Biochemist: Which part of the target does this binder cover?

Structural biologist: A compact patch: a short helical stretch, the start of a neighbouring strand, and a loop rich in prolines, with an aromatic pair and a positive charge. The target is dihydroneopterin aldolase from Hydrogenophilaceae, an enzyme of folate biosynthesis. The binder is a 67-residue minibinder that lays two helices across the patch.

Biochemist: Here are the two starting sequences.
Target: MYEVFIDEMEVVVPVGLCPHERLAPQRLLVSVRARGALPIRPHDLSACIDYSLAVDRVSAWQSAPHVDLLETLATELVDHLFRHDPKIDWVEVTLAKPDFYPNARAVGVRIAHSRDSYAARTAL
Starting binder: HNFKKRALRLPDKRYKVKRRIRRAIDQGADKDPELRKQLDAALAEFAEVQKQMEEVAEEYEAAEAAQ

Modelled complex:
């Protein structure tokens, strides 16, 4: 089992419920951790988890319509990763607003799913 | 018109002030009176920028409701 990751990727995203958040996009720090089986054949690129799926999807948020909740974006990203890379068995997504409060480094949401827990959630 | 330009620039101003707050804390404002003074000034500026962001949003909503 190994992990691929993105640490605090900075994007500017129209997100949040506050009236001032609806008028202007804000900085968001996105972290992703994705786990799967380490490839038996290390030269086989198709056996490796593709972190570019997350980078590309997160980047697209910058030109997307406003979203009220970080939970919505986080859930959508988890769904995107599980649907497009069957090698992923576990995902953690962190979405943080680093500028929202003066005396906190950031506030935000963190969600995690195994493929089994994700499958159970979407079956309901 | 003027609301939109202000609304778009205020988050960047908040970010710059937040960096000043973070820097003062990391450099030891709890142990250096000059850094503490800088921290207090930056905290006051953060509160003012946040107040301006909230005011612009209220003004915009009021103008939309009157249209």
């Amino acid at each position: 089992m190994y992990e691929v990751f993105i640490d605090e990727m900075e994007v500017v995203v129209p997100v949040g419920l506050c009236p001032h958040e609806r008028l202007a996009p804000q900085r968001l720090l996105v972290s992703v951790r994705a786990r799967g089986a380490l490839p038996i054949r290390p030269h086989d690129l198709s056996a490796c988890i593709d972190y570019s799926l997350a980078v590309d999807r997160v980047s697209a948020w910058q030109s997307a319509p406003h979203v009220d909740l970080l939970e919505t974006l986080a859930t959508e990203l988890v769904d995107h990763l599980f649907r497009h890379d069957p090698k992923i068995d576990w995902v953690e997504v962190t979405l943080a607003k680093p500028d929202f409060y003066p005396n906190a480094r950031a506030v935000g949401v963190r969600i995690a799913h195994s493929r089994d827990s994700y499958a159970a959630r979407t079956a309901l | 018109h003027n609301f939109k330009k202000r609304a778009l620039r205020l988050p960047d101003k908040r970010y710059k002030v937040k960096r000043r707050i973070r820097r003062a804390i990391d450099q030891g404002a709890d142990k250096d009176p000059e850094l503490r003074k800088q921290l207090d000034a930056a905290l006051a500026e953060f509160a003012e920028v946040q107040k301006q962001m909230e005011e612009v949003a209220e003004e915009y909503e009021a103008a939309e409701a009157a249209q």
What holds them together?

Structural biologist: Helix 1 of the binder does most of the work. Its A7 sits on the target's L23, and its L8 and P11 on the target's A24. Further along, R14 and K18 hydrogen-bond to backbone in the target's 98–104 loop, and D26 forms a salt bridge with the target's R105. On helix 2, F46 covers the target's Y101 and P102, while Q50, M53 and A57 meet the target's H20. Nothing here has been measured in a laboratory: the structures are computed, and each effect is called from a structure prediction model's own score for the interface.

Biochemist: Start with helix 2. The first candidate is Q50N/A57L. Q50 hydrogen-bonds to the target's H20, and A57 rests on the target's P19 and H20. What happens?

Structural biologist: Predicted affinity is much lower, so the starting design remains the running best. The model finds no reliable placement for either new side chain. N50 is shorter than Q50 and L57 bulkier than A57, so lost reach or crowding could be to blame, but the pair can't be separated here.

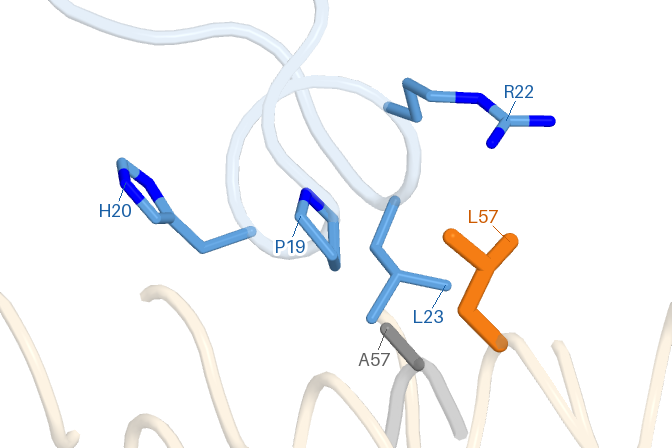
Close-up of A57L on the binder with the target's P19, H20, R22 and L23; the old side chain is gray, the new one orange and the target's residues blue. Dashes in these pictures mark polar contacts in a single prediction; only those that persist from model to model count as bonds in the text.

Biochemist: Next, helix 1 with L8I/K18M. L8 lies against the target's A24. K18 hydrogen-bonds to the backbone of the target's P98, Y101 and A104 and also covers its P102. Can methionine stand in for that lysine?

Structural biologist: The pair is predicted to weaken binding, and it isn't carried forward. M18 still lies against the target's D99 and P102, but it can't replace the lysine's hydrogen bonds, which probably matters. I8 has no lasting contact. The whole pose also shifts, with R14 and R22 picking up new backbone hydrogen bonds while A7 loses the target's L23, so the blame can't be assigned to one substitution.

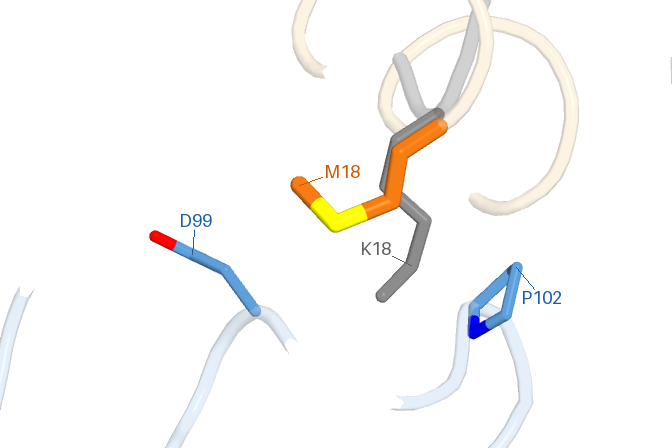
Close-up of K18M, with the old binder laid onto the new pose, and the target's D99 and P102.

Biochemist: Then K4E/R14Q, also on helix 1. K4 only grazes the target's L23, whereas R14 hydrogen-bonds to the backbone of the target's D99 and lies against that residue. Does losing both positive charges matter?

Structural biologist: This one is predicted to be very harmful, and the running best is unchanged. Neither new side chain is placed with confidence. Glutamine has no charge to offer the target's acidic D99, a plausible part of the cause, though K4E may contribute too.

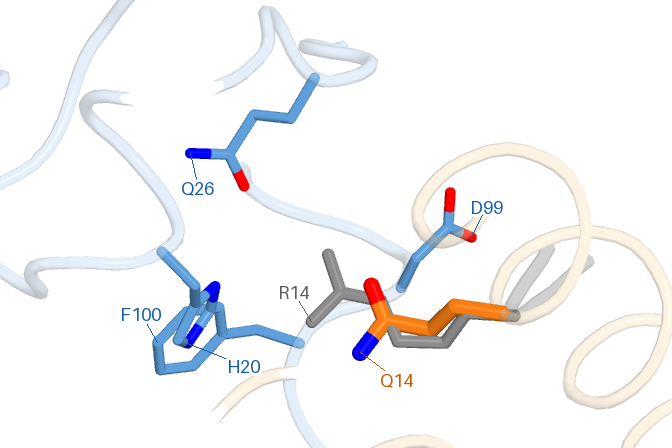
Close-up of R14Q on the binder with the target's H20, Q26, D99 and F100.

Biochemist: A7V/M53H touches both helices. A7 sits on the target's L23 and M53 on its H20. Valine is only a little larger than alanine, so is there room?

Structural biologist: The double substitution is predicted to impair binding severely, and it is dropped. The model can't settle either side chain. Extra bulk at position 7 and a more polar group at position 53 are both possible reasons, and this candidate doesn't tell them apart.

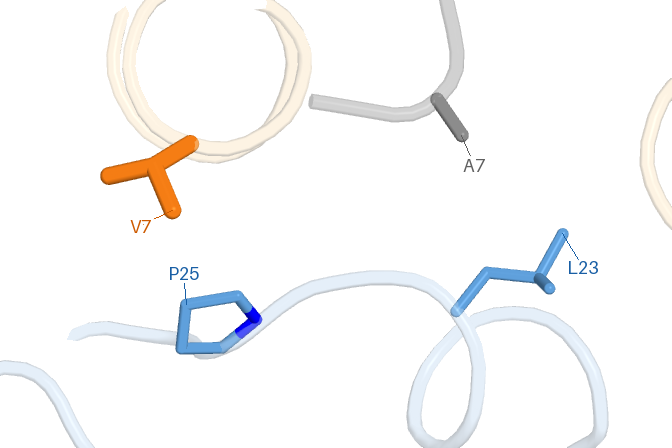
Close-up of A7V, with the variant laid onto the earlier design's pose, and the target's L23 and P25.

Biochemist: Now a single substitution, L8D. The leucine lies on the target's A24. What does an acid do there?

Structural biologist: It is predicted to weaken binding, so L8 stays. D8 makes only slight contact with the target's L23, A24 and P25, and the binder's P11 loses its hold on A24. A charged group probably gains little beside such nonpolar neighbours.

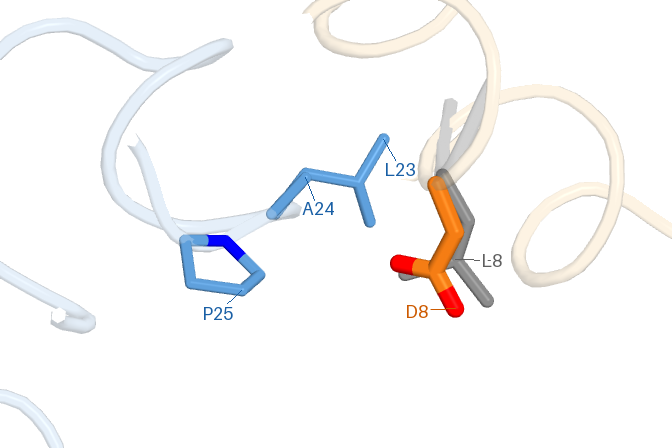
Close-up of L8D on the binder with the target's L23, A24 and P25.

Biochemist: Back to position 7, this time alone: A7L. The alanine's contact is the target's L23. Would a larger hydrophobic side chain cover that leucine better?

Structural biologist: Predicted affinity is lower, and the alanine is kept. L7 has no dependable position in the model. The likeliest reading is that the space is tight and leucine is too big for it.

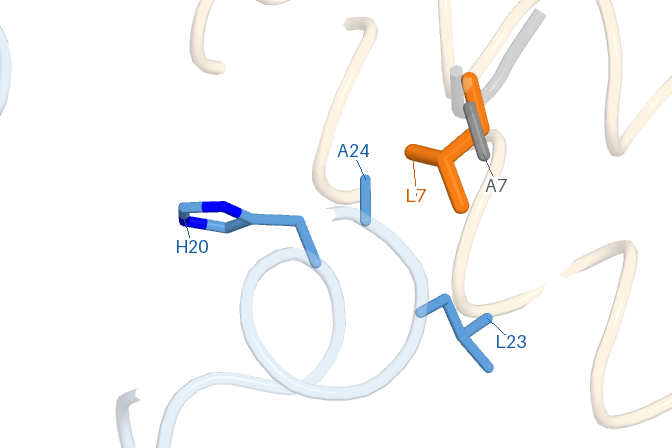
Close-up of A7L on the binder with the target's H20, L23 and A24.

Biochemist: On helix 2, L43E swaps a leucine that covers the target's P102 for an acid. Is that contact worth keeping?

Structural biologist: The substitution is predicted to strengthen binding, and L43E joins the running best. Yet E43 does no more than brush the target's N103, and the leucine's contact with P102 is gone. The contacts don't explain the gain.

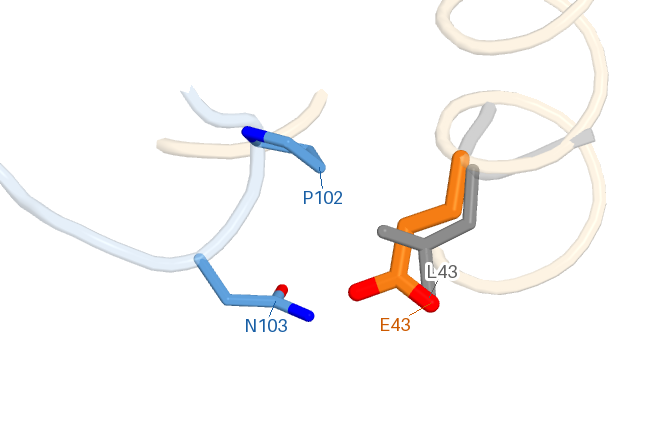
Close-up of L43E on the binder with the target's P102 and N103.

Biochemist: With E43 in place, consider R14K. The arginine hydrogen-bonds to the backbone of the target's D99 and lies against it. Is any positive charge enough?

Structural biologist: Apparently not: R14K is predicted to impair binding, and R14 stays. K14 keeps both kinds of contact with D99, so the local picture looks intact. What disappears is the hold of the binder's L8 and P11 on the target's A24, which may be part of the cost.

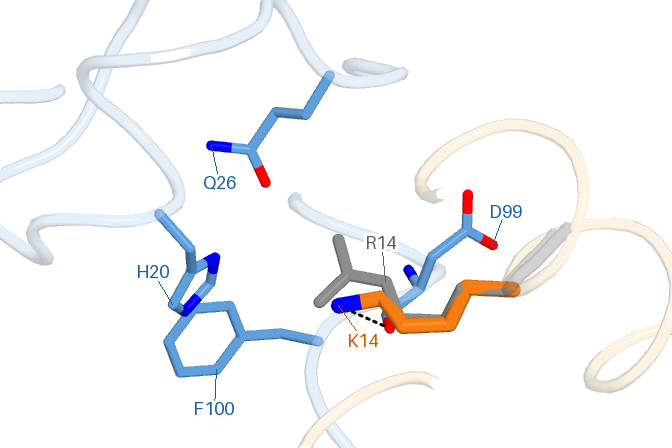
Close-up of R14K on the binder with the target's H20, Q26, D99 and F100.

Biochemist: F46M is next, on helix 2. The phenylalanine covers the target's Y101 and P102. Methionine is also large and nonpolar, so does it serve?

Structural biologist: Predicted affinity is much lower, and F46 remains. M46 isn't placed reliably. A flat aromatic ring probably suits a tyrosine and a proline better than a flexible chain does.

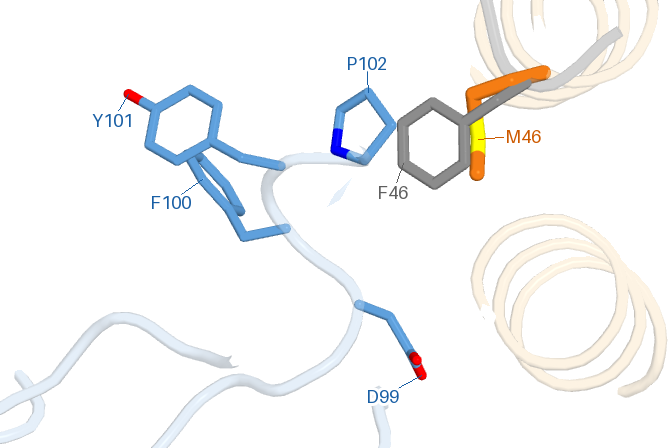
Close-up of F46M on the binder with the target's D99, F100, Y101 and P102.

Biochemist: L8V/F46L tries two aliphatic replacements together. L8 touches the target's A24, and F46 its Y101 and P102. How does the pair fare?

Structural biologist: It is predicted to be very harmful, and nothing is carried forward. Neither V8 nor L46 has a trustworthy position. The loss of the aromatic ring at position 46 is again a reasonable suspect, but L8V comes along with it and could share the blame.

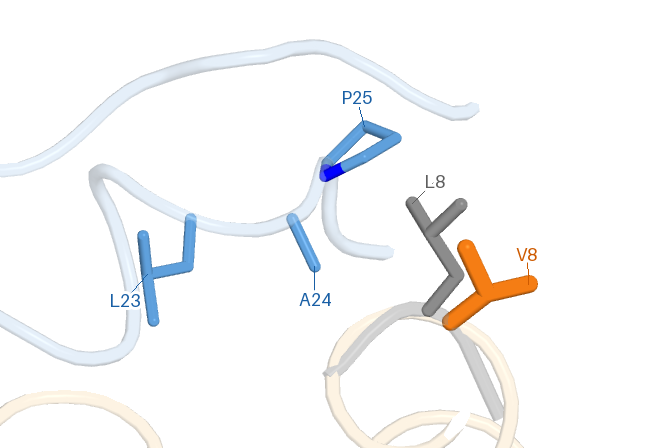
Close-up of L8V, with the variant laid onto the earlier design's pose, and the target's L23, A24 and P25.

Biochemist: Y15S/R22L changes helix 1 twice. Y15 lies against the target's R27 and D99. R22 sits on the target's R105, with two like charges close together. What comes of it?

Structural biologist: The pair is predicted to improve binding, and both substitutions enter the running best. S15 hydrogen-bonds to the target's D99, and L22 still covers R105 without the competing positive charge. K18 and F46 also come to rest on D99. Relief of that charge clash is a sensible explanation, but the two changes aren't separated here.

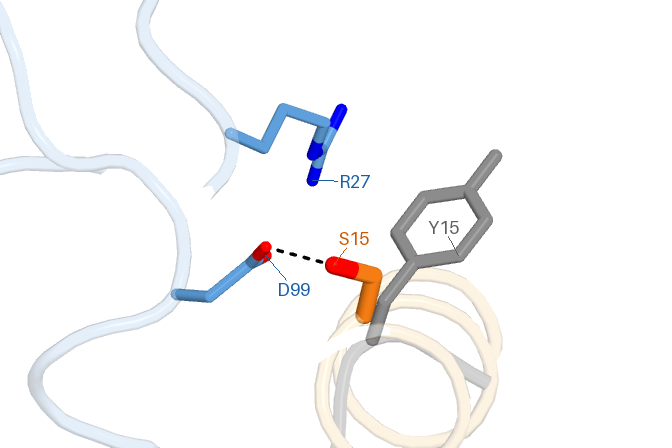
Close-up of Y15S on the binder with the target's R27 and D99.

Biochemist: Return to position 57 with A57M alone. The alanine rests on the target's P19 and H20. Is a longer side chain tolerated?

Structural biologist: No, it is predicted to weaken binding greatly, and A57 stays. M57 does reach the target's P19 and L23, but it gives up H20, and the binder's Q50 loses its hydrogen bond to that histidine. Methionine is probably too large for this spot.

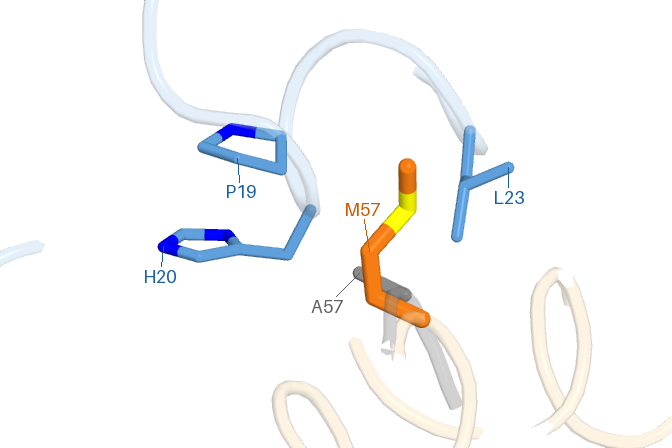
Close-up of A57M on the binder with the target's P19, H20 and L23.

Biochemist: L8A/E43L trims the leucine that sits on the target's A24 and restores the original leucine at 43, where E43 now has no lasting contact. Does either position show its worth?

Structural biologist: Together they are predicted to be harmless, with affinity about unchanged, so the running best stands. A8 makes light contact with the target's A24, and L43 does the same with its P102. Two small effects could be cancelling, so this leaves the value of E43 less certain.

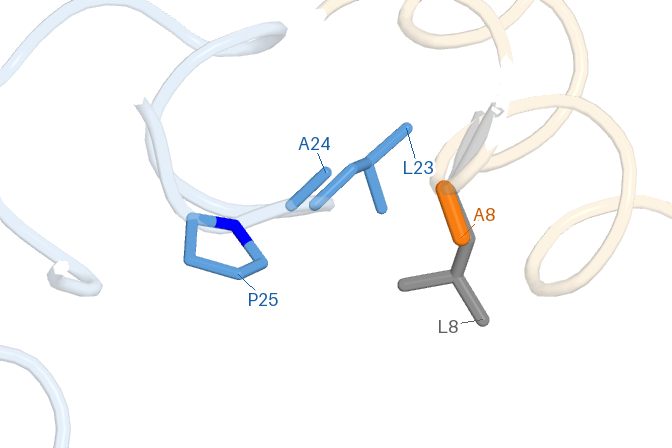
Close-up of L8A on the binder with the target's L23, A24 and P25.

Biochemist: S15Y puts the original tyrosine back while keeping L22. The serine hydrogen-bonds to the target's D99. Is it needed?

Structural biologist: The reversal is predicted to impair binding, so S15 is kept. Y15 again covers the target's R27 and D99, but the hydrogen bond is lost, and so is K18's contact with D99. With L22 present, the small polar serine seems the better partner for this acid.

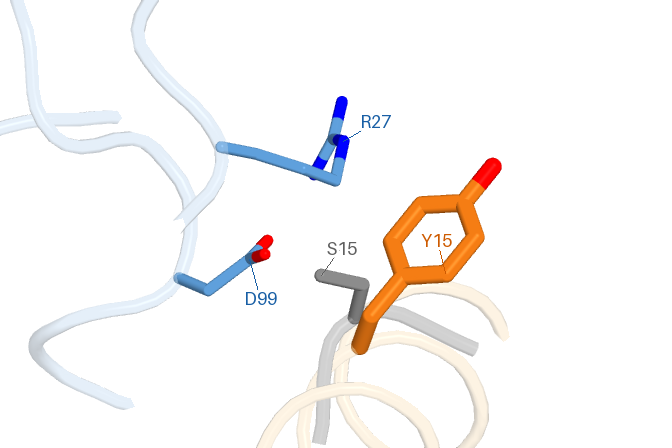
Close-up of S15Y on the binder with the target's R27 and D99.

Biochemist: K4Y changes a residue near the start of helix 1 that has no lasting contact with the target. Can a tyrosine find one?

Structural biologist: It doesn't, and predicted affinity is essentially the same. K4 is retained. With no steady contact before or after, a neutral result is what one would expect.

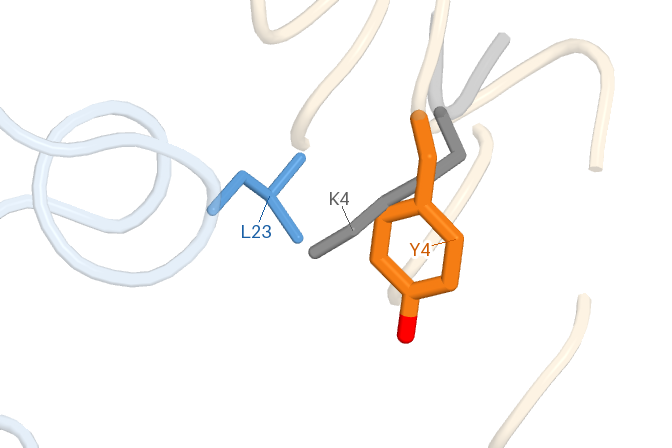
Close-up of K4Y on the binder with the target's L23.

Biochemist: R14A removes the arginine's side chain almost entirely, along with its hydrogen bond to the backbone of the target's D99. How much does that cost?

Structural biologist: It is predicted to weaken binding, and R14 survives again. A14 hardly reaches D99. The binder's Q50 also switches its hydrogen bond from the target's H20 to the backbone of F100, which evidently doesn't make up for the loss.

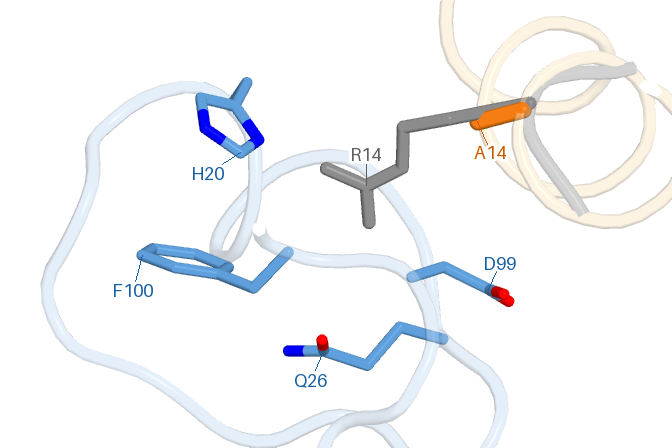
Close-up of R14A on the binder with the target's H20, Q26, D99 and F100.

Biochemist: P11Y replaces a proline on helix 1 that touches only the target's A24. What could a tyrosine do there?

Structural biologist: It is predicted to strengthen binding, and P11Y is carried forward. Y11 hydrogen-bonds to the target's H20 and to the backbone of H20 and E21, and it covers H20, A24, P25 and Q26. Some contacts go: K18 and F46 leave D99, and Q50 loses H20. The likely reason for the gain is that one side chain supplies both an aromatic surface and a hydroxyl group.

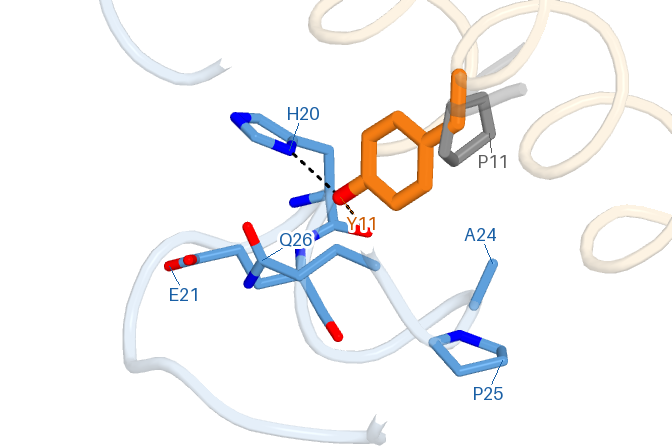
Close-up of P11Y on the binder with the target's H20, E21, A24, P25 and Q26.

Biochemist: Last for helix 1 and helix 2 together, L22W/Q50M. L22 covers the target's R105, and Q50 now barely meets its F100. Do larger side chains add anything?

Structural biologist: Predicted affinity is about the same, so the running best holds. W22 hydrogen-bonds to the backbone of the target's P102 and covers N103, A104 and R105, while M50 lies on H20. Against that, Y11 loses its hydrogen bond to the backbone of E21, which may offset the new contacts.

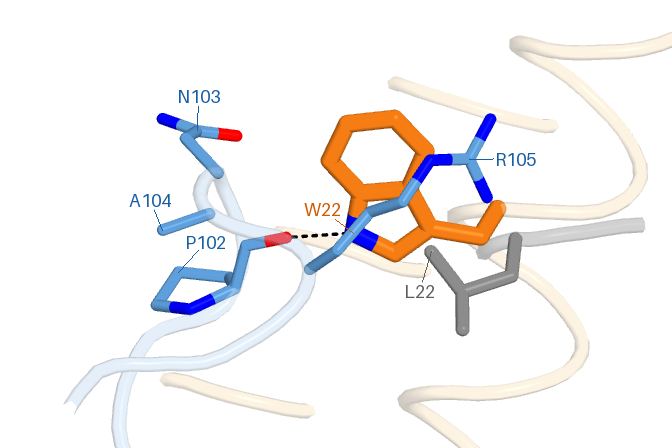
Close-up of L22W on the binder with the target's P102, N103, A104 and R105.

Biochemist: So which design stands at the end?

Structural biologist: The one carrying P11Y/Y15S/R22L/L43E, whose predicted affinity is far higher than the starting design's.
Final binder: HNFKKRALRLYDKRSKVKRRILRAIDQGADKDPELRKQLDAAEAEFAEVQKQMEEVAEEYEAAEAAQ

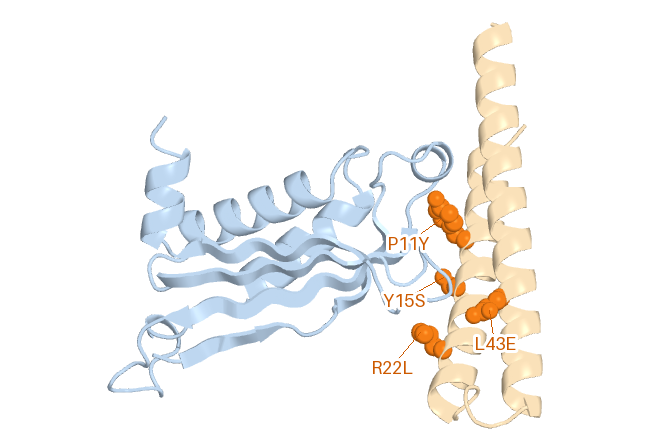
The whole final complex, with the target pale blue, the binder pale orange and the side chains that differ from the start shown as orange spheres.

Biochemist: What does this target want from a binder?

Structural biologist: The predictions favor a small residue, alanine, at 7 and 57, where larger side chains fare worse beside the target's L23, P19 and H20. They favor an aromatic at 46 against Y101 and P102, and a tyrosine at 11, which can both cover the H20–Q26 stretch and hydrogen-bond to it. Near the target's D99, arginine at 14 outperforms lysine and alanine, and serine at 15 outperforms tyrosine once L22 is present.

Biochemist: And the less certain positions?

Structural biologist: K18 probably matters for its backbone hydrogen bonds, but it was only changed alongside L8. At 22, a nonpolar residue beside the target's R105 looks better than another positive charge, though that change was never tested alone. Position 8 seems to tolerate alanine but not aspartate. Glutamate at 43 helped by itself, for reasons the contacts don't show, and position 4 accepts tyrosine without effect. What to avoid is bulk where the helices sit close, an acid against the nonpolar L23–P25 stretch, and a positive charge facing R105.